# Interface mutations in a minibinder against a STAS/SEC14 domain-containing protein

The target is a STAS/SEC14 domain-containing protein from Hymenobacteraceae.

Target sequence: MRKTYYASAGLTLDYDQGQKTAYAVWNGFLNSQEFKEATLKCLQLMEEEGVVRWLADNRKMKAIRQADQHWFVENIMPRMLQSTLRRMATLVSEDMFNKMAVDQIMQRIEQPDHLVLRDFNDEAQALAWLMMPLTEQGQRNSKESNG

Starting binder sequence: SIDELIAELRRLLRESKDPREAELLEQLIRALERLKEQAGSSNSAPIFREVIRIIFELGDALGNPYAAIRLAFYVYFAYVRLIRRARERREEKQ

The two are predicted to dock like this:
Amino acid sequence: MRKTYYASAGLTLDYDQGQKTAYAVWNGFLNSQEFKEATLKCLQLMEEEGVVRWLADNRKMKAIRQADQHWFVENIMPRMLQSTLRRMATLVSEDMFNKMAVDQIMQRIEQPDHLVLRDFNDEAQALAWLMMPLTEQGQRNSKESNG
Amino acid sequence: SIDELIAELRRLLRESKDPREAELLEQLIRALERLKEQAGSSNSAPIFREVIRIIFELGDALGNPYAAIRLAFYVYFAYVRLIRRARERREEKQ
């Protein structure tokens, strides 16, 4: 059952314990203090509950300040990579989806084995992808080839 | 790998029609080449931070901060693997 873990003007963060899935709905512009607080709550949930799947709904989110982007890379990204997270779907506006030249690059290069990130412009498609069995994506029954 | 990323960035550069995008792509490619060269040295961390700065400038220029974040994730993973392999090579020679 999906329950609200944290809510502010800029973020509603829900968690479904049975599916180990978090839902982050971002709204509007967040100043640096608001962004850091909201992002740290996301990380807190991720670490405390062993979140496996993440839907980031950014369709109504305004631009993130460049300094806050740098802060995220330095302070959040390493802990996300050390977490239980396996899939992150980002739901973006139609306008943003059509501007994704970098997304073409990401489709053509090998992504990390343990965490797969994908963008969507349709919520049903994002959820369908998130809920696919994890063993199908993360395991190929080749346990003896660890070098 | 960093090599795969560089190759794809060169493809994007060839197709680019925006002078600001092209300039940033050229800067990014060069910084990634330097990062590869300096892997395992004490100088690689400042170069990694420069790569991240350029990625976010590119995201701003393209109006797509989420693509910048995804690219930063990929570069971070690739950088960690690059350092690990450089360490392994030093250990093999000893």

All structures and binding outcomes described here are computed, not measured.

## Helix 4 and its flanking contacts

Against the target, E4R+F56I+Y76L makes for a far better predicted binder than the starting design. On binder helix 1, E4 lies near the like-charged target E110; R4 removes that pairing and hydrogen-bonds to the backbone of target R108. On helix 3, I56 keeps target Q69 and H70 and exchanges V73 for Q66. On helix 4, L76 adds target M77 to P78 and L81, while binder I69 gains target Q69 and M77. Charge relief and better nonpolar fit may both contribute. This candidate becomes the incumbent, the design on which further mutations are made.

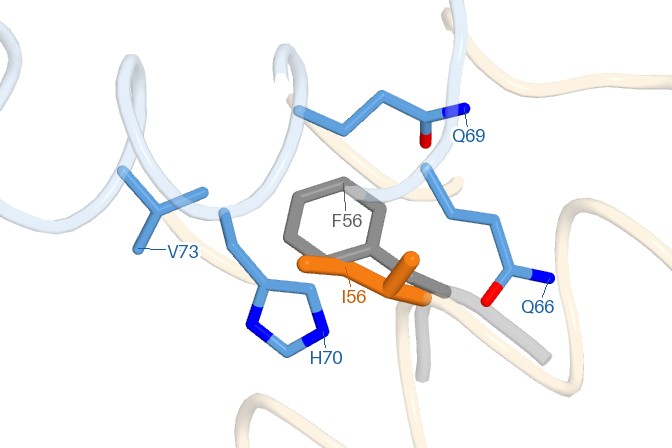
F56I near target Q66, Q69, H70 and V73, with the old side chain gray, the new one orange and target residues blue. In every panel, a dashed line is a polar contact in that particular model; the description keeps to bonds found in a majority of the models.

In our computational screen, P65S+Y74L is predicted to strengthen binding. Binder S65 only grazes the target, as the proline does. L74 retains target M106 but gives up I109, and binder R53 and R70 lose their contacts with target H70 and D103, respectively. These losses do not explain the improvement. Both mutations are carried forward.

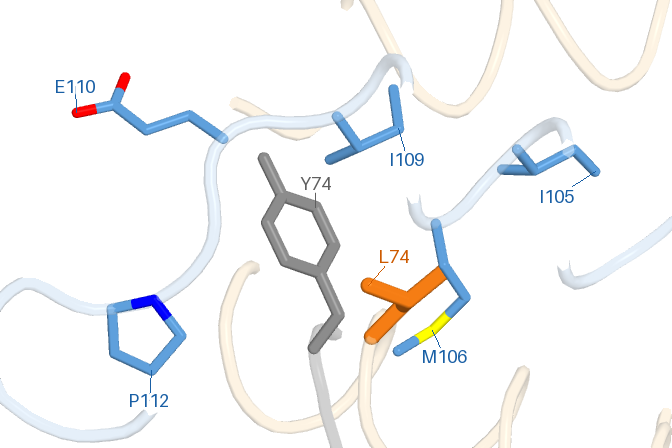
Y74L beside target I105, M106 and I109.

With S65I+L71A+L76I in place, the modelled engagement of the target is far worse than the incumbent's. Binder I65 settles against target I64 and Q69, but binder I69 loses Q69. Position 71 remains marginal to target V102, and I76 no longer reaches target P78. The β-branched isoleucines may fit this helix poorly, or alanine may leave a gap within the binder. The incumbent stays.

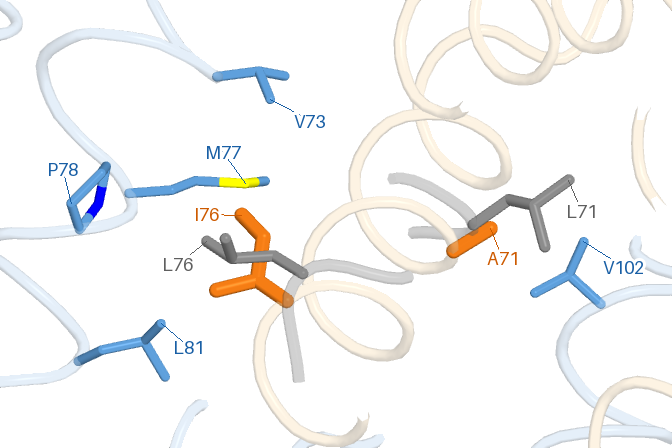
L76I and L71A with target M77, P78, L81 and V102.

R4F+L9M+N64V makes for a much poorer binder in the prediction. Binder M9 sits more firmly on target I105, and V64 adds target K99 to M96. F4, however, loses the hydrogen bond to the target R108 backbone and most of its hold on I109. A phenyl ring has no donor to replace arginine's, which may outweigh the added packing. None of the mutations is kept.

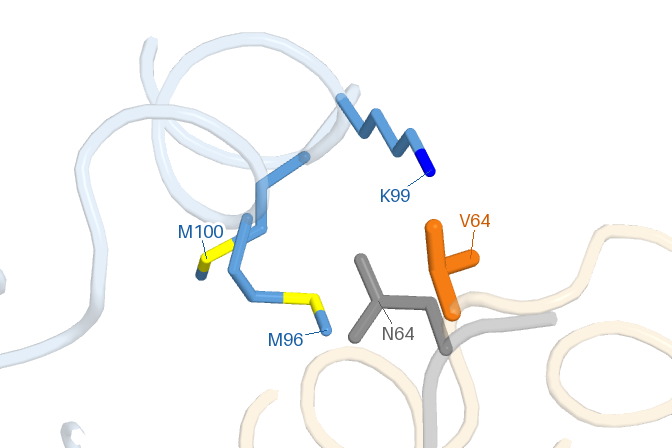
N64V next to target M96, K99 and M100.

The screen predicts that E8L+I52A+I69L greatly weakens binding. Binder L8 still meets target I105 but cannot form the glutamate's salt bridge to target R108. A52 is too short to cover target V73, whereas L69 preserves contact with target Q69, F72 and M77. The lost charge pair and reduced nonpolar cover are the likelier causes, and the candidate is dropped.

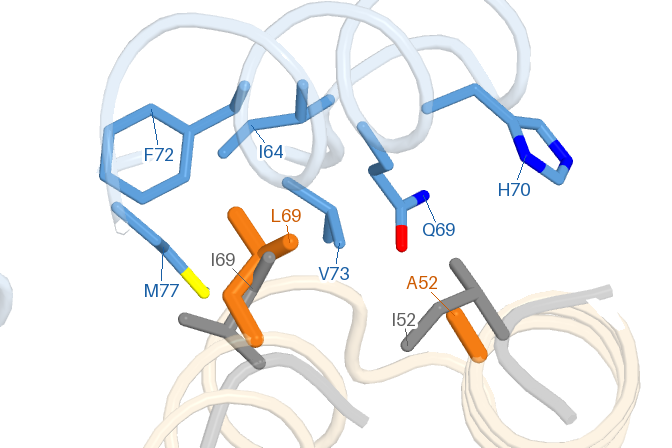
I69L and I52A among target Q69, F72, V73 and M77.

With R4W+F73R+L74F, the target is expected to be engaged far less well than by the incumbent. Binder W4 forfeits the backbone hydrogen bond to target R108. R73 loses target L81 and places a charge beside the nonpolar M77 and L117, where shedding water is probably costly. Although F74 reaches target I109, binder I69 and A72 both withdraw from target M77. The incumbent is retained.

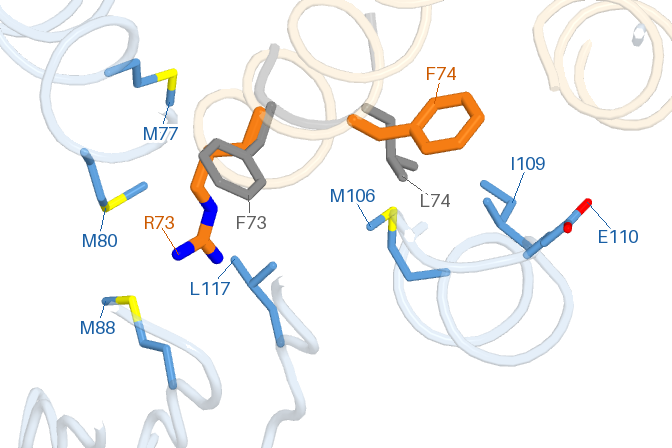
F73R and L74F with target M77, M106, I109 and L117.

## Helix 3 and the adjoining loop

Against the target, I52V+I56M yields a far worse computed binder. The shorter V52 still rests on target V73, and M56 keeps target Q69 and H70 while losing Q66. Less buried surface and a more flexible side chain might matter, but such modest contact changes do not account for so large a decline. Both binder isoleucines remain.

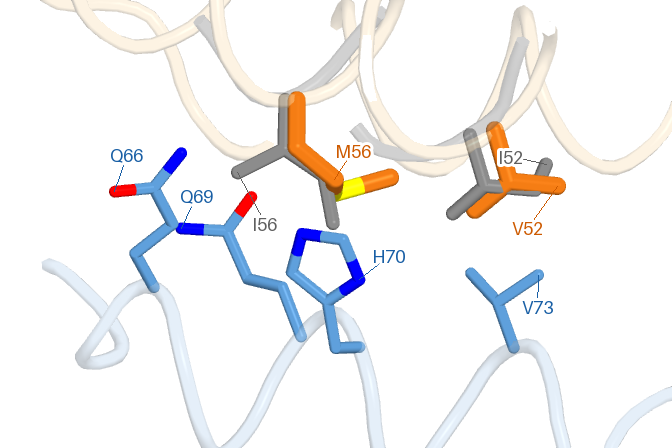
I56M and I52V facing target Q66, Q69, H70 and V73.

I52M+D60E+L74Y is predicted to weaken binding sharply. Binder M52 maintains contact with target V73, the longer E60 hydrogen-bonds to target Q66, and the restored Y74 regains target I109. The visible cost is that binder I69 separates from target M77. The contacts leave the result largely unexplained, and the candidate is set aside.

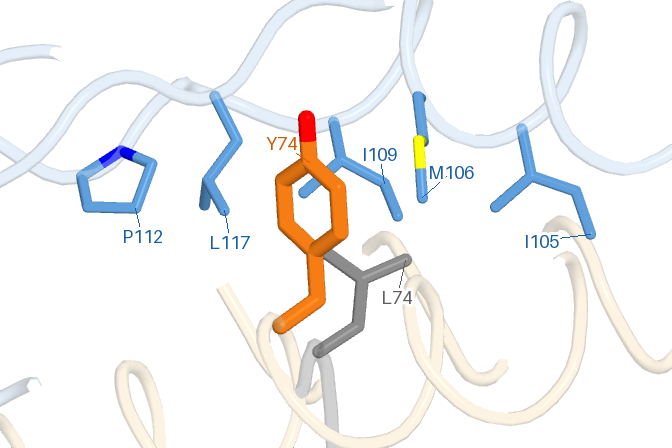
L74Y near target M106, I109 and P112.

With L12M+N64D in place, the target is engaged about as well as by the incumbent in the model. Binder M12 only brushes target A101 and I105, loosening the leucine's contact with I105, while binder L74 picks up target I109. In the loop, D64 lies against target M96 just as the similarly shaped asparagine does. The small shifts may offset each other, and neither mutation is adopted.

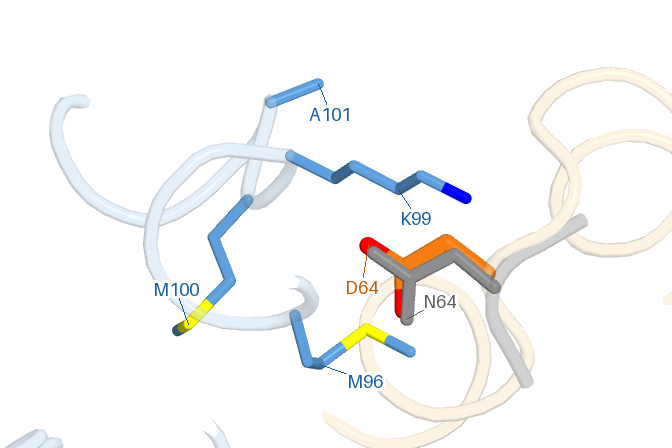
N64D beside target M96, K99, M100 and A101.

## The nonpolar face of helix 4 and its margins

A67F+I69L+V80Y makes for a better predicted binder. Binder F67 extends from target V102 to M106, and Y80 reaches target P78 and L81 from a position where valine has no consistent contact. L69 keeps target Q69 and M77 but loses F72. The new rings plausibly help by covering more nonpolar surface. I69L has now appeared in both a poorer and an improved candidate, so its own effect is unresolved. This design becomes the incumbent.

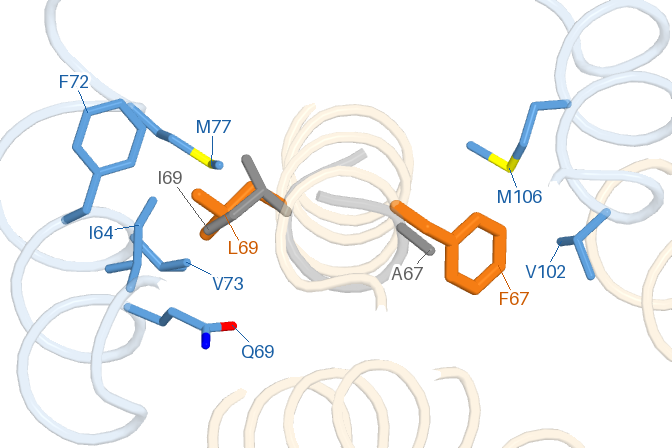
I69L and A67F with target Q69, F72, M77, V102 and M106.

In the screen, I56Q+L76M is predicted to weaken binding severely. The polar Q56 retains target H70 but lets go of Q66 and Q69. M76 adds target L81 to M77 and P78, and binder R81 forms a salt bridge with target D113. However, binder L69 loses target Q69 and M77, and binder N64 loses target M96, suggesting that the disturbance spreads beyond the mutated sites. The incumbent stands.

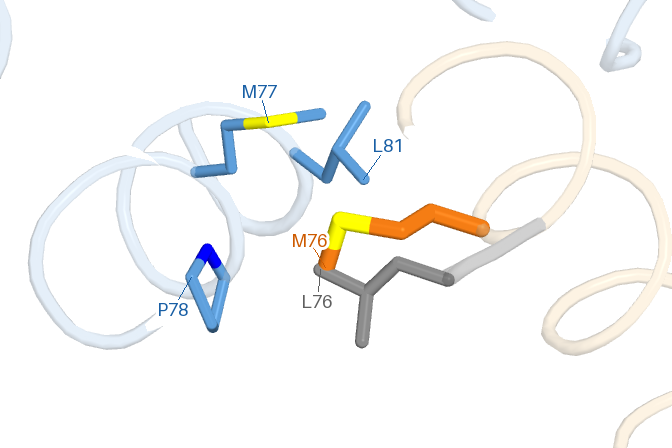
L76M against target M77, P78 and L81.

With E15P+D60P, predicted engagement is worse than the incumbent's. Binder position 15 has no persistent target partner in either form, and position 60 only skims target Q66. The contacts therefore offer no explanation. Both sites are helical, and proline, lacking a backbone amide hydrogen, may destabilize the helices. Neither proline is carried forward.

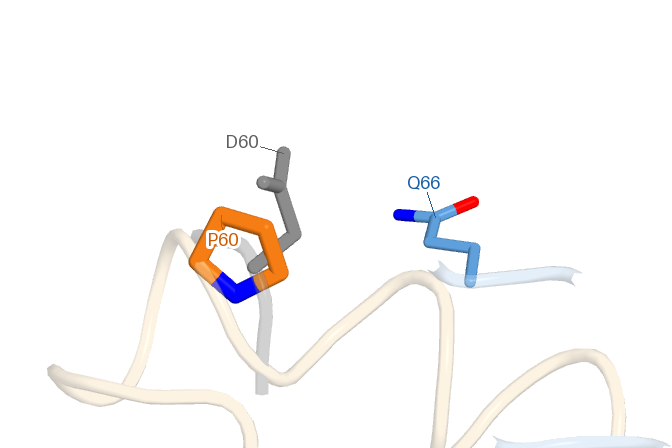
D60P near target Q66.

S1N+Y66F makes for an essentially unchanged binder by computation. At the binder's N terminus, either residue makes only glancing contact with target E110. Binder Y66 lightly touches target N58 and V92 in the incumbent, whereas F66 nestles against target N58, M61 and I64. The hydroxyl seems dispensable in this background, but the closer packing brings no evident benefit, and the incumbent is kept.

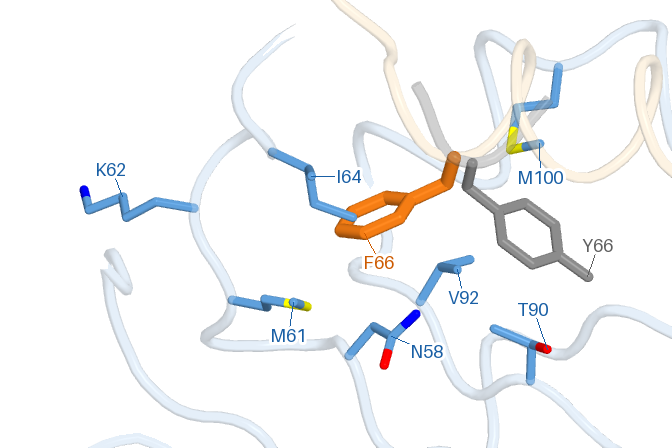
Y66F among target N58, M61, I64 and V92.

## Contacts around target D103, P112 and D119

Our screen predicts that R70K+L71M leaves binding about the same. Binder K70 preserves the salt bridge to target D119 and the packing with M106 and L117. It also meets target V102 and replaces a hydrogen bond to the L117 backbone with one to T90. M71 leaves target M106 and just grazes I105. Either long, positive side chain appears able to serve at position 70. The incumbent continues unchanged.

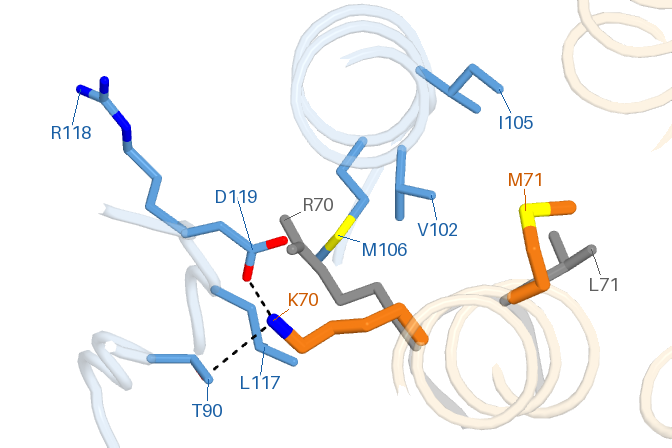
R70K and L71M with target T90, I105, M106, L117 and D119.

With L62V+R70I+F73V in place, modelled engagement falls far below the incumbent's. Binder V62 shifts from target V102 to M100. I70 keeps nonpolar contact but loses both the salt bridge to target D119 and the hydrogen bond to the L117 backbone. Binder V73 no longer spans to target L81, P112 or L115. The missing charge and missing ring are both plausible causes, and the candidate is discarded.

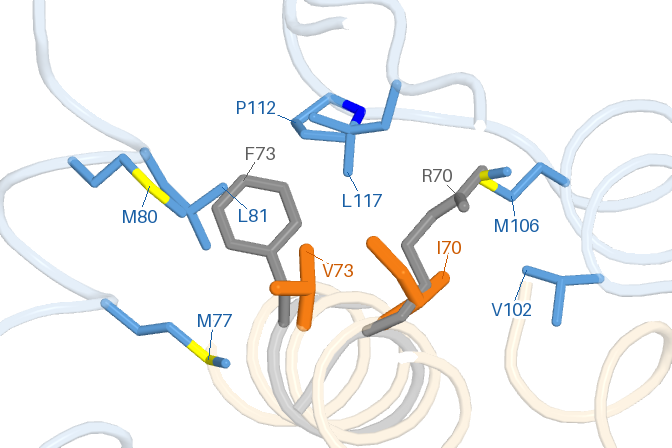
F73V and R70I with target M77, L81, M106, P112 and L117.

Against the target, L12R+F77A gives a better predicted binder. Binder R12 trades the leucine's packing against target V102 and I105 for a salt bridge with D103. A77 keeps target P112 while releasing L81 and Q111. Elsewhere, binder L9 replaces E8 on target I105, binder R49 meets target E74, and binder D60 hydrogen-bonds to target Q66. The new charge pair may help, or the smaller alanine may let the helices reseat. Both mutations are kept.

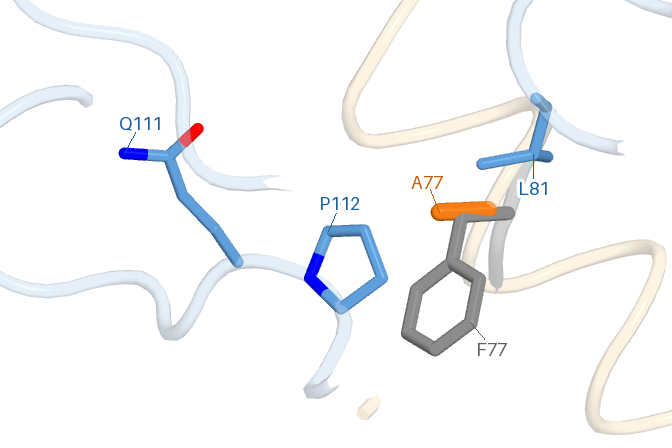
F77A beside target L81, Q111 and P112.

## The assembled interface

The best design overall carries E4R+L12R+F56I+P65S+A67F+I69L+Y74L+Y76L+F77A+V80Y. It is predicted to bind far better than the starting design, and its interface is modelled with confidence.

Final binder sequence: SIDRLIAELRRRLRESKDPREAELLEQLIRALERLKEQAGSSNSAPIFREVIRIIIELGDALGNSYFALRLAFLVLAAYYRLIRRARERREEKQ

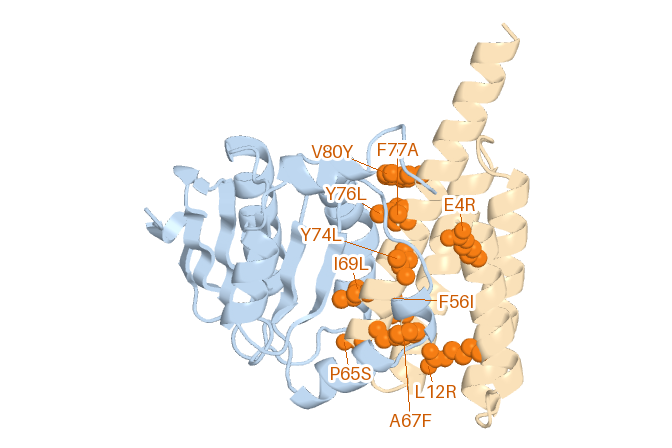
The whole final complex, with the target pale blue, the binder pale orange and side chains that differ from the start as orange spheres.

Because every candidate combines mutations, preferences at single positions are inferences. The predictions favor a largely nonpolar face on binder helix 4, laid across target M77, P78, L81, M106 and L117. It has aromatic residues at 67, 73 and 80 and leucines at 74 and 76, while alanine suffices at 77. On binder helix 3, isoleucine is favored at 52, against target V73, and at 56, against target Q66, Q69 and H70.

Around this core, the predictions favor complementary charges: arginine or lysine at binder 70 for target D119, glutamate at binder 8 for target R108, and arginine at binder 12 for target D103. Arginine also suits binder 4, near target E110. They disfavor candidates that put aromatics at binder 4, shrink or charge binder F73, strip the charge from 8 or 70, or introduce helical prolines. Even conservative replacements of binder I52, I56 and L76 accompany large predicted losses, so side-chain shape appears to matter alongside hydrophobicity.